Client: What are the two sequences?

Consultant: The target is a DUF3263 domain-containing protein from an unclassified Rathayibacter: MTAPKNERPPAPTPREMIELEASFPDRSKRLNVDGRLLTHSDVVRERWGLSETRYWERLFHALGYQMQACLDVNPEVTYRLLGVAARRKKSRADRSMAGLA

The starting design is a 90-residue minibinder: LEGMSREEARREMERIAERIREILGRAKEEARRLGDPELERMVRNIERLLGYYEAEEDLEKKAFRLDFLLLAVRNYENAARAKKAARRAA

This is the structural model for those sequences.
């Protein structure tokens, strides 16, 4: 019998994700946290134990299903992220068509 | 969609956007009449999303922006309907 695993961090909320994205206007940005320069991926892993891929999946899901909550937090960041989402949707569609050919 | 040229697709999107502008005009009046700050914020967001749609030059990205715009309009309509129902129940 193994000990239960009950120390998993809670999932990020739309507010938390939008606020993080406000701190990272582009991917070259680094945050100084206690004297360490952290990438976006570093922060996401430290806060939620998520890979970058898993974090972005949650963020894009929130933009689609909880768009108003995202807009209420920071409309300008949300508008920017919707542009990123549009580009990502185009890229996924292109890869799907290529896979079918 | 079938047999639709890029020009035809652009015109169809513009027909949809024009309908959205009409809905937005009515939504602005409704939000003001109800005096509801949430609805007024939603109207402002729709206005901004419409501006991003209008400025987008890539046809495929423009279509996705139109989808986001339609979602924002739907969210407004649902919220407005719920608030009007709540006012009637009170």
């Amino acid at each position: 019998m193994t000990a239960p695993k009950n120390e998993r961090p809670p999932a990020p909320t739309p507010r938390e994700m939008i606020e993080l994205e406000a701190s990272f206007p582009d991917r070259s940005k680094r945050l100084n946290v206690d004297g360490r320069l952290l990438t976006h991926s570093d922060v996401v892993r430290e806060r939620w134990g998520l890979s970058e891929t898993r974090y972005w999946e949650r963020l894009f899901h929130a933009l689609g299903y909880q768009m108003q909550a995202c807009l209420d937090v920071n409309p300008e960041v949300t508008y920017r992220l919707l542009g990123v989402a549009a580009r990502r949707k185009k890229s996924r569609a292109d890869r799907s068509m290529a896979g079918l050919a | 969609l079938e047999g639709m040229s890029r020009e035809e697709a652009r015109r169809e999107m513009e027909r949809i956007a024009e309908r959205i502008r009409e809905i937005l005009g009515r939504a602005k009046e409704e939000a003001r009449r109800l005096g509801d700050p949430e609805l007024e914020r939603m109207v402002r967001n729709i206005e901004r999303l419409l501006g991003y749609y209008e400025a987008e030059e890539d046809l495929e990205k423009k279509a996705f922006r139109l989808d986001f715009l339609l979602l924002a309009v739907r969210n407004y309509e649902n919220a407005a309907r719920a608030k009007k129902a709540a006012r009637r129940a009170a």

Client: Where do they meet?

Consultant: The binder's second and third helices lie against a helical surface of the target, running roughly from Met67 to Lys90. It mixes nonpolar groups, such as Leu71, Tyr79, Leu82 and Ala86, with charged ones, including Glu76, Arg87 and Lys89. Every structure and outcome here is a model's prediction, plausible but untested by experiment.

Client: The first round swaps the binder's Phe64. If F64N were built, would it outbind the starting design?

Consultant: Probably not; it is predicted to fall far short. Phe64, on the third helix, rests against the target's Ala86, Lys89 and Lys90. With asparagine the model finds no reliable pose, perhaps because it is too short to cover the lysines' hydrocarbon stems.

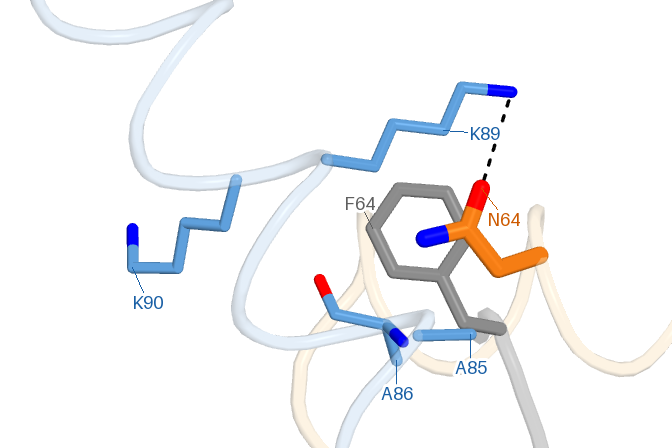
F64N near the target's Ala86, Lys89 and Lys90, with the old side chain gray, the new one orange and target residues blue. Throughout, dashed lines are the polar contacts of just the one model drawn; the description keeps to bonds found in a majority of the models.

Client: Is L71F likely to harm binding?

Consultant: Yes, it is likely harmful. The binder's Leu71, further along that helix, meets the target's Gly64 and Met67. Phenylalanine leaves the docking uncertain, and a rigid ring may be too bulky so near the target's backbone.

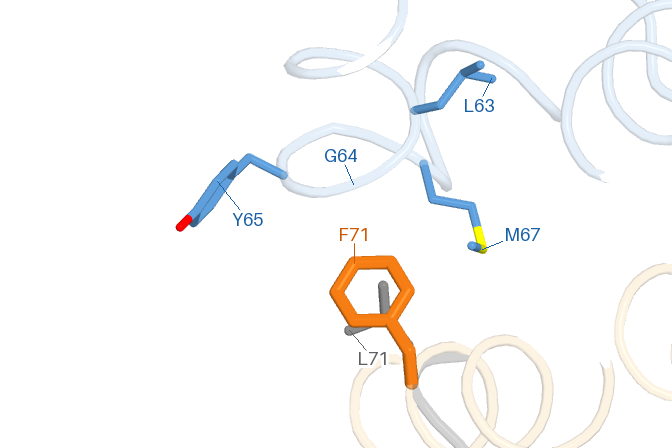
L71F laid onto the earlier pose, by the target's Gly64 and Met67.

Client: Does A72W weaken the modelled interaction?

Consultant: Yes, severely. The binder's neighboring Ala72 only grazes the target's Met67. Tryptophan yields no dependable complex, which suggests the gap is too small for it.

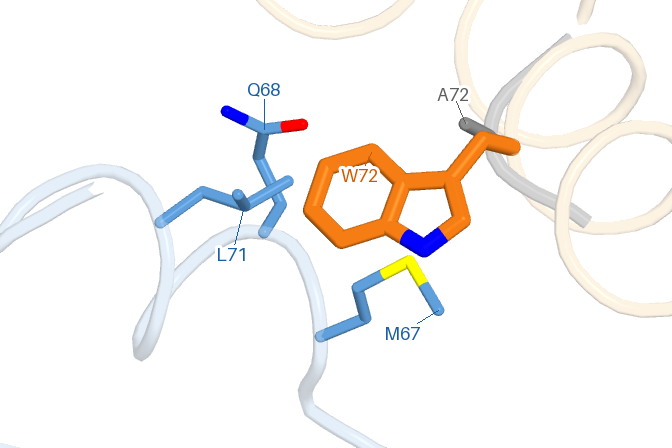
A72W laid onto the earlier pose, by the target's Met67, Gln68 and Leu71.

Client: Tell me what R65N does to predicted affinity.

Consultant: It lowers it sharply. The binder's Arg65, also on the third helix, just brushes the target's Gly83, yet asparagine leaves the pose unresolved. So faint a contact doesn't explain the loss.

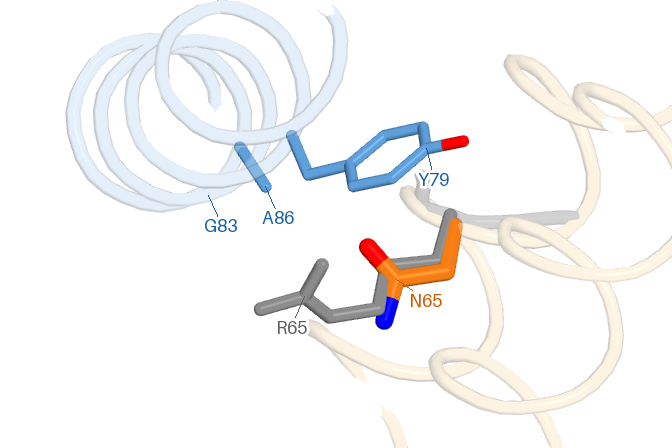
R65N laid onto the earlier pose, by the target's Tyr79, Gly83 and Ala86.

Client: Is R41Q expected to bind less or more avidly than the starting design?

Consultant: Much less avidly. Arg41, on the binder's second helix, has only marginal contact with the target's Asp72, and glutamine gives no trustworthy pose. Opposite charges attract without touching closely, so the lost charge may matter.

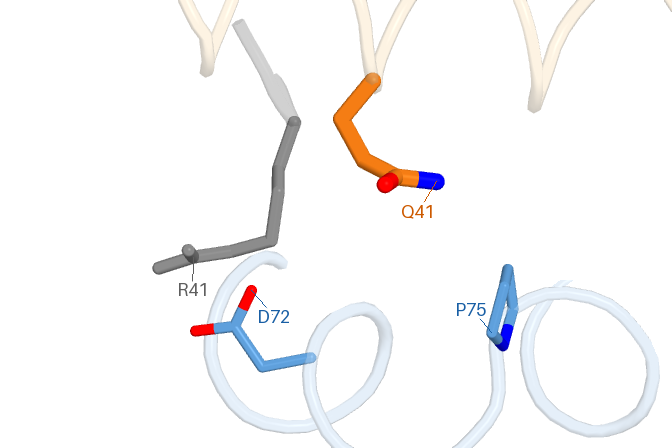
R41Q near the target's Asp72 and Pro75.

Client: Would R65Q, if built, beat the starting design?

Consultant: Probably not; the prediction is far worse. Glutamine reaches further than asparagine, but again no pose is secure. Arginine's charge or full length may count for more than its glancing contact with the target's Gly83 suggests.

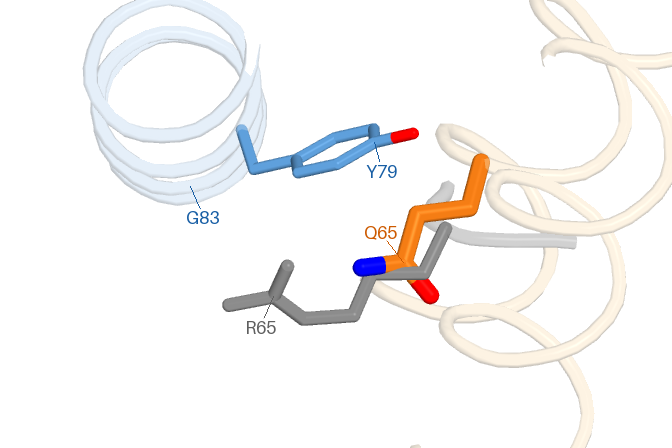
R65Q near the target's Tyr79 and Gly83.

Client: Is L71Q likely to hurt binding?

Consultant: No, it is likely beneficial, and it becomes the current lead. Leucine touches the target's Gly64 and Met67, while glutamine keeps only Met67. Contacts alone don't explain the gain, but a slim, flexible, polar side chain may suit this edge of the site better than leucine or phenylalanine.

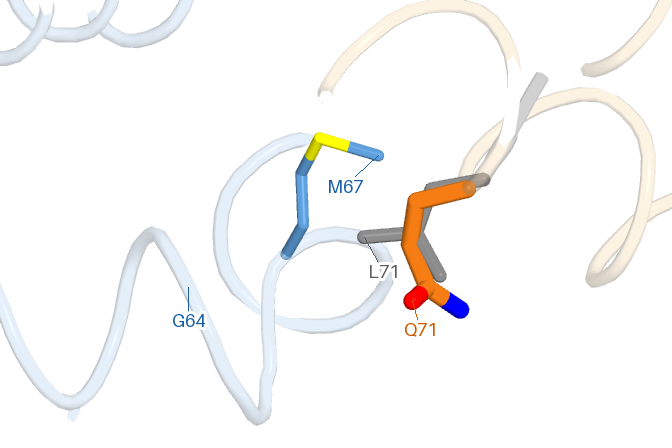
L71Q beside the target's Gly64 and Met67.

Client: With Gln71 carried forward, does N75E weaken the predicted interaction?

Consultant: Yes, it does. Asn75, on the binder's third helix, skims the target's Met67 and Gln68. Glutamate hydrogen-bonds to the backbone of both and touches Gln66, but the pose shifts. The binder's Asn45 trades its hydrogen bond with the target's Tyr79 for bonds to Gln68 and Asp72, and its Met42 backbone also bonds to Gln68. Meanwhile the binder's Arg48 loses its salt bridge to Glu76, and its Lys61 leaves Arg87. The new bonds apparently don't repay those losses.

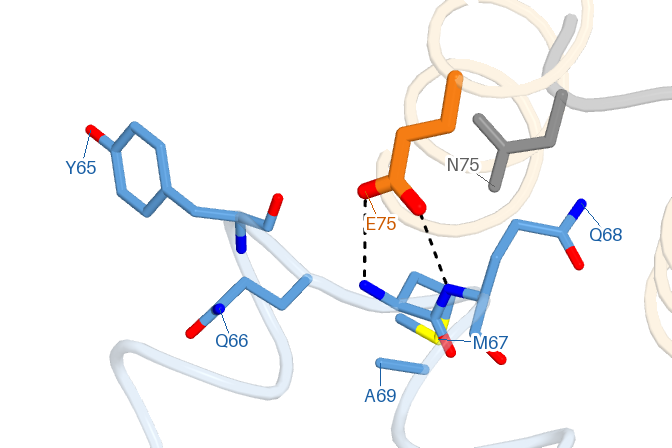
N75E near the target's Gln66, Met67 and Gln68.

Client: What does M13L do to computed affinity?

Consultant: It raises it, so this swap joins Gln71 in the current lead. Position 13 is on the binder's first helix, and neither residue keeps steady contact with the target. Leucine favors helices and might stabilize the fold, but the interface offers no explanation.

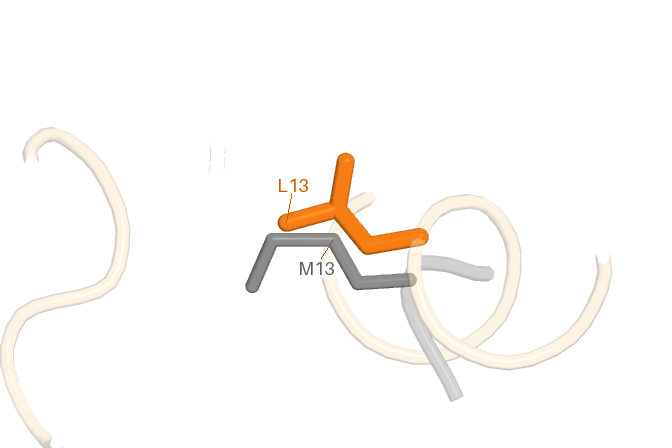
M13L, with no target residue close enough to draw.

Client: Should N75Q bind less or more avidly than the current lead?

Consultant: Far less avidly, by prediction. In place of asparagine's light touch on the target's Met67 and Gln68, there is no convincing pose. Glutamine and glutamate are both one carbon longer than asparagine, so length may be the trouble.

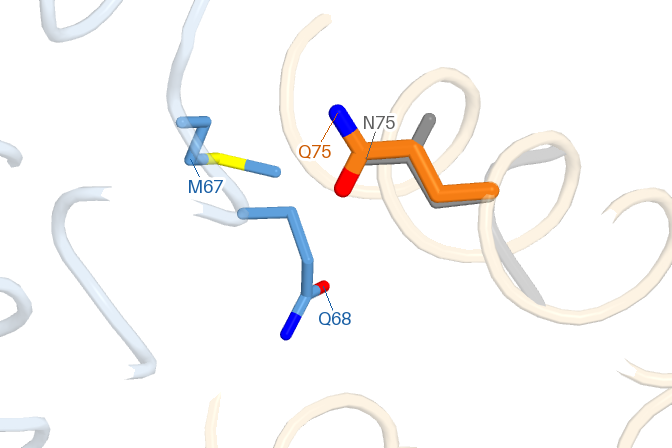
N75Q laid onto the earlier pose, by the target's Met67 and Gln68.

Client: Suppose K61I were built. Would it beat the current lead at binding?

Consultant: Most likely, yes, and it takes over, keeping Leu13 and Gln71. Lys61, early in the binder's third helix, lies against the target's Ala86, Arg87 and Lys90. Isoleucine keeps the last two, plausibly covering their stems without adding a positive charge. The binder's Phe68 also gains contact with the target's Met67 and Ala85, although its Arg65 comes close to the like-charged Arg87.

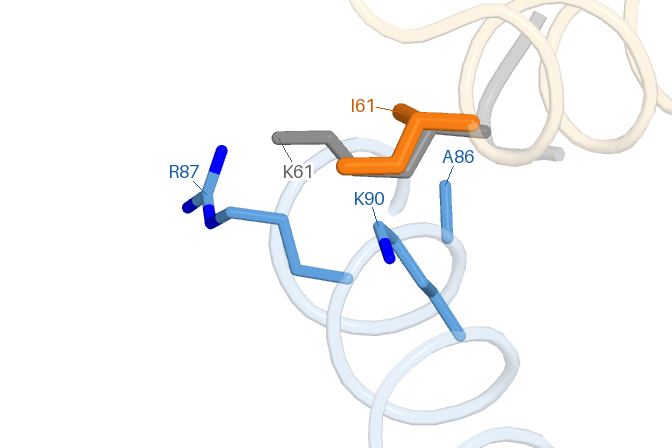
K61I beside the target's Ala86, Arg87 and Lys90.

Client: Is M42R likely to be harmful to binding?

Consultant: Yes, likely very harmful. Met42, on the binder's second helix, leans on the target's Gln68, and so does arginine. Elsewhere, the binder's Gln71 gains a hydrogen bond to the target's Gly64 backbone, while its Phe68 loses Ala86. These small changes hardly explain the drop; the charge may be poorly accommodated.

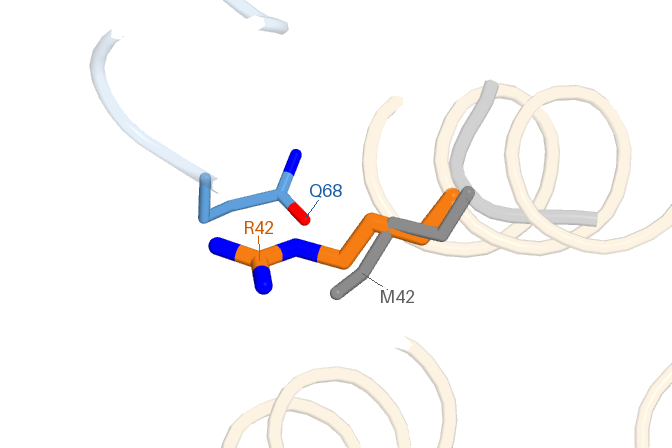
M42R beside the target's Gln68.

Client: Does F68W loosen the modelled interaction?

Consultant: Yes, greatly. Phe68, midway along the binder's third helix, nestles among the target's Met67, Leu82, Ala85 and Ala86. With tryptophan the docking becomes unreliable, so the larger ring system may not fit this nonpolar patch.

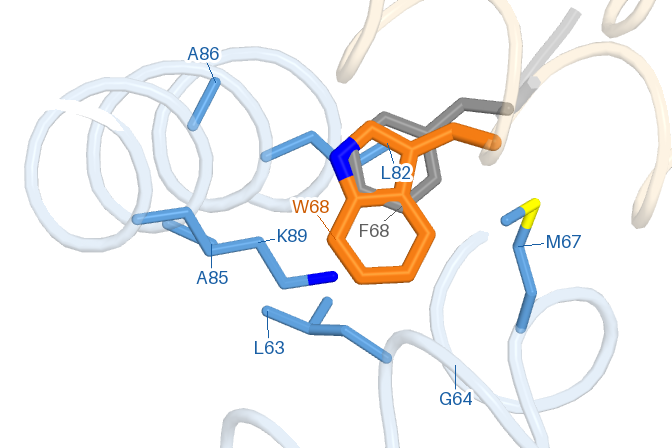
F68W near the target's Met67, Leu82, Ala85 and Ala86.

Client: Tell me what F64R does to expected affinity.

Consultant: It leaves it about unchanged, and the current lead stays. Arginine keeps phenylalanine's contacts with the target's Ala86 and Lys89 but loses Lys90, as do the binder's Asp58 and Ile61. Its long stem can probably stand in for the ring in a way asparagine cannot.

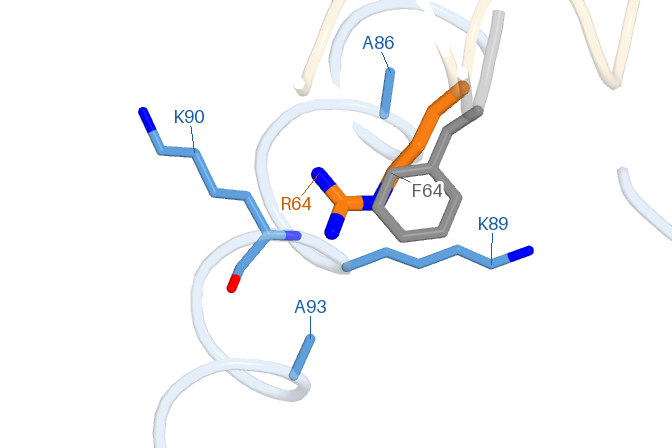
F64R near the target's Ala86, Lys89 and Lys90.

Client: Is F68I predicted to bind less or more avidly than the current lead?

Consultant: Much less avidly. The model cannot place this variant with any certainty. Isoleucine is nonpolar, but probably too short to span the target's Met67, Leu82, Ala85 and Ala86 as the ring does.

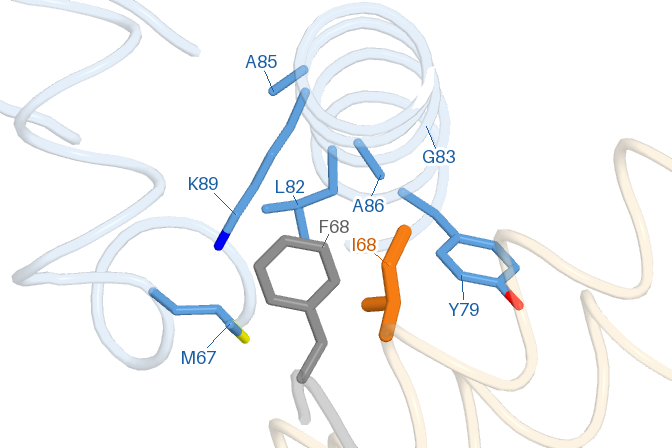
F68I near the target's Met67, Leu82, Ala85 and Ala86.

Client: If F68L were made, would it outbind the current lead?

Consultant: Probably not; it is expected to trail badly, again with no settled pose. Leucine branches further from the backbone than isoleucine, but lacks a flat face. The same target patch seems to need phenylalanine's size and shape.

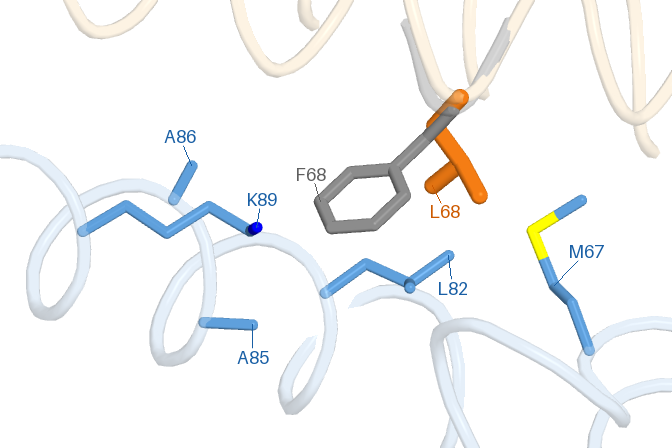
F68L laid onto the earlier pose, by the target's Met67, Leu82, Ala85 and Ala86.

Client: Is I61Q likely to harm binding?

Consultant: Yes, the predicted harm is large. Glutamine keeps isoleucine's contacts with the target's Arg87 and Lys90 and adds Ala86, just the partners lysine has. Both polar residues trail isoleucine, so nonpolar character seems to matter more here than removing charge or touching more neighbors.

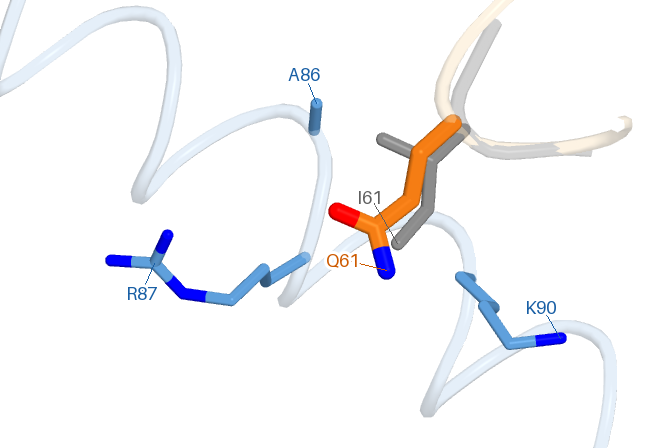
I61Q beside the target's Ala86, Arg87 and Lys90.

Client: Does F64D weaken the computed interaction?

Consultant: Yes, drastically. Aspartate might seem a natural partner for the target's Lys89 and Lys90, but no credible pose emerges. Like asparagine, it probably lacks the reach to cover them and Ala86.

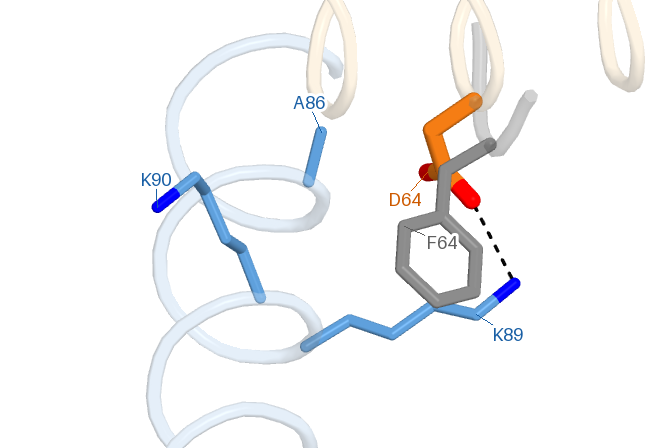
F64D near the target's Ala86, Lys89 and Lys90.

Client: Which design comes out best overall?

Consultant: The one carrying M13L, K61I and L71Q, which is predicted to bind far better than the start, with a confidently modelled interface: LEGMSREEARRELERIAERIREILGRAKEEARRLGDPELERMVRNIERLLGYYEAEEDLEIKAFRLDFLLQAVRNYENAARAKKAARRAA

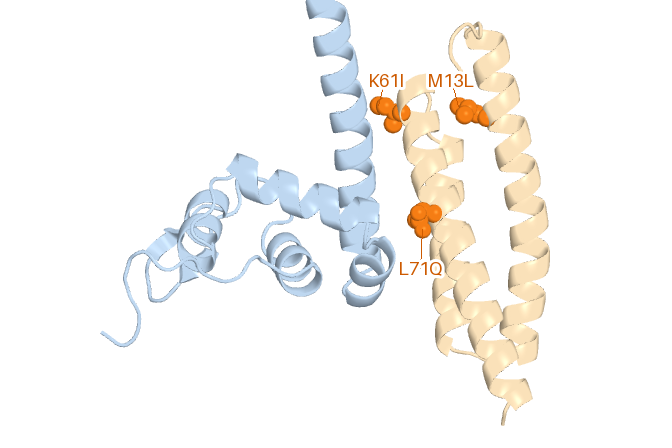
The final complex, with the target pale blue, the binder pale orange and side chains that differ from the start as orange spheres.

Client: So what does this target want from a binder?

Consultant: On the binder's third helix, the predictions favor phenylalanine at 68 for the target's Met67, Leu82, Ala85 and Ala86. They favor nonpolar isoleucine at 61 against Arg87 and Lys90, phenylalanine or long-stemmed arginine at 64 over Ala86 and Lys89, and flexible glutamine at 71 beside Met67.

On the second helix, the modelled interface uses Met42 against the target's Gln68 and Arg48 in a salt bridge to Glu76. The binder's Asn45 hydrogen-bonds to the target's Tyr79, with its Leu49 and Tyr52 against that ring, and its loop residue Asp58 pairs with Lys90. Of these binder positions, only 42 is probed by a swap.

The predictions also favor leucine at 13 and keeping the binder's Arg41 and Arg65, despite their sparse contacts. They argue against short polar residues at 64, glutamine at 61, arginine at 42, a ring at 71, extra bulk at 72 or 75, and larger or smaller substitutes for Phe68.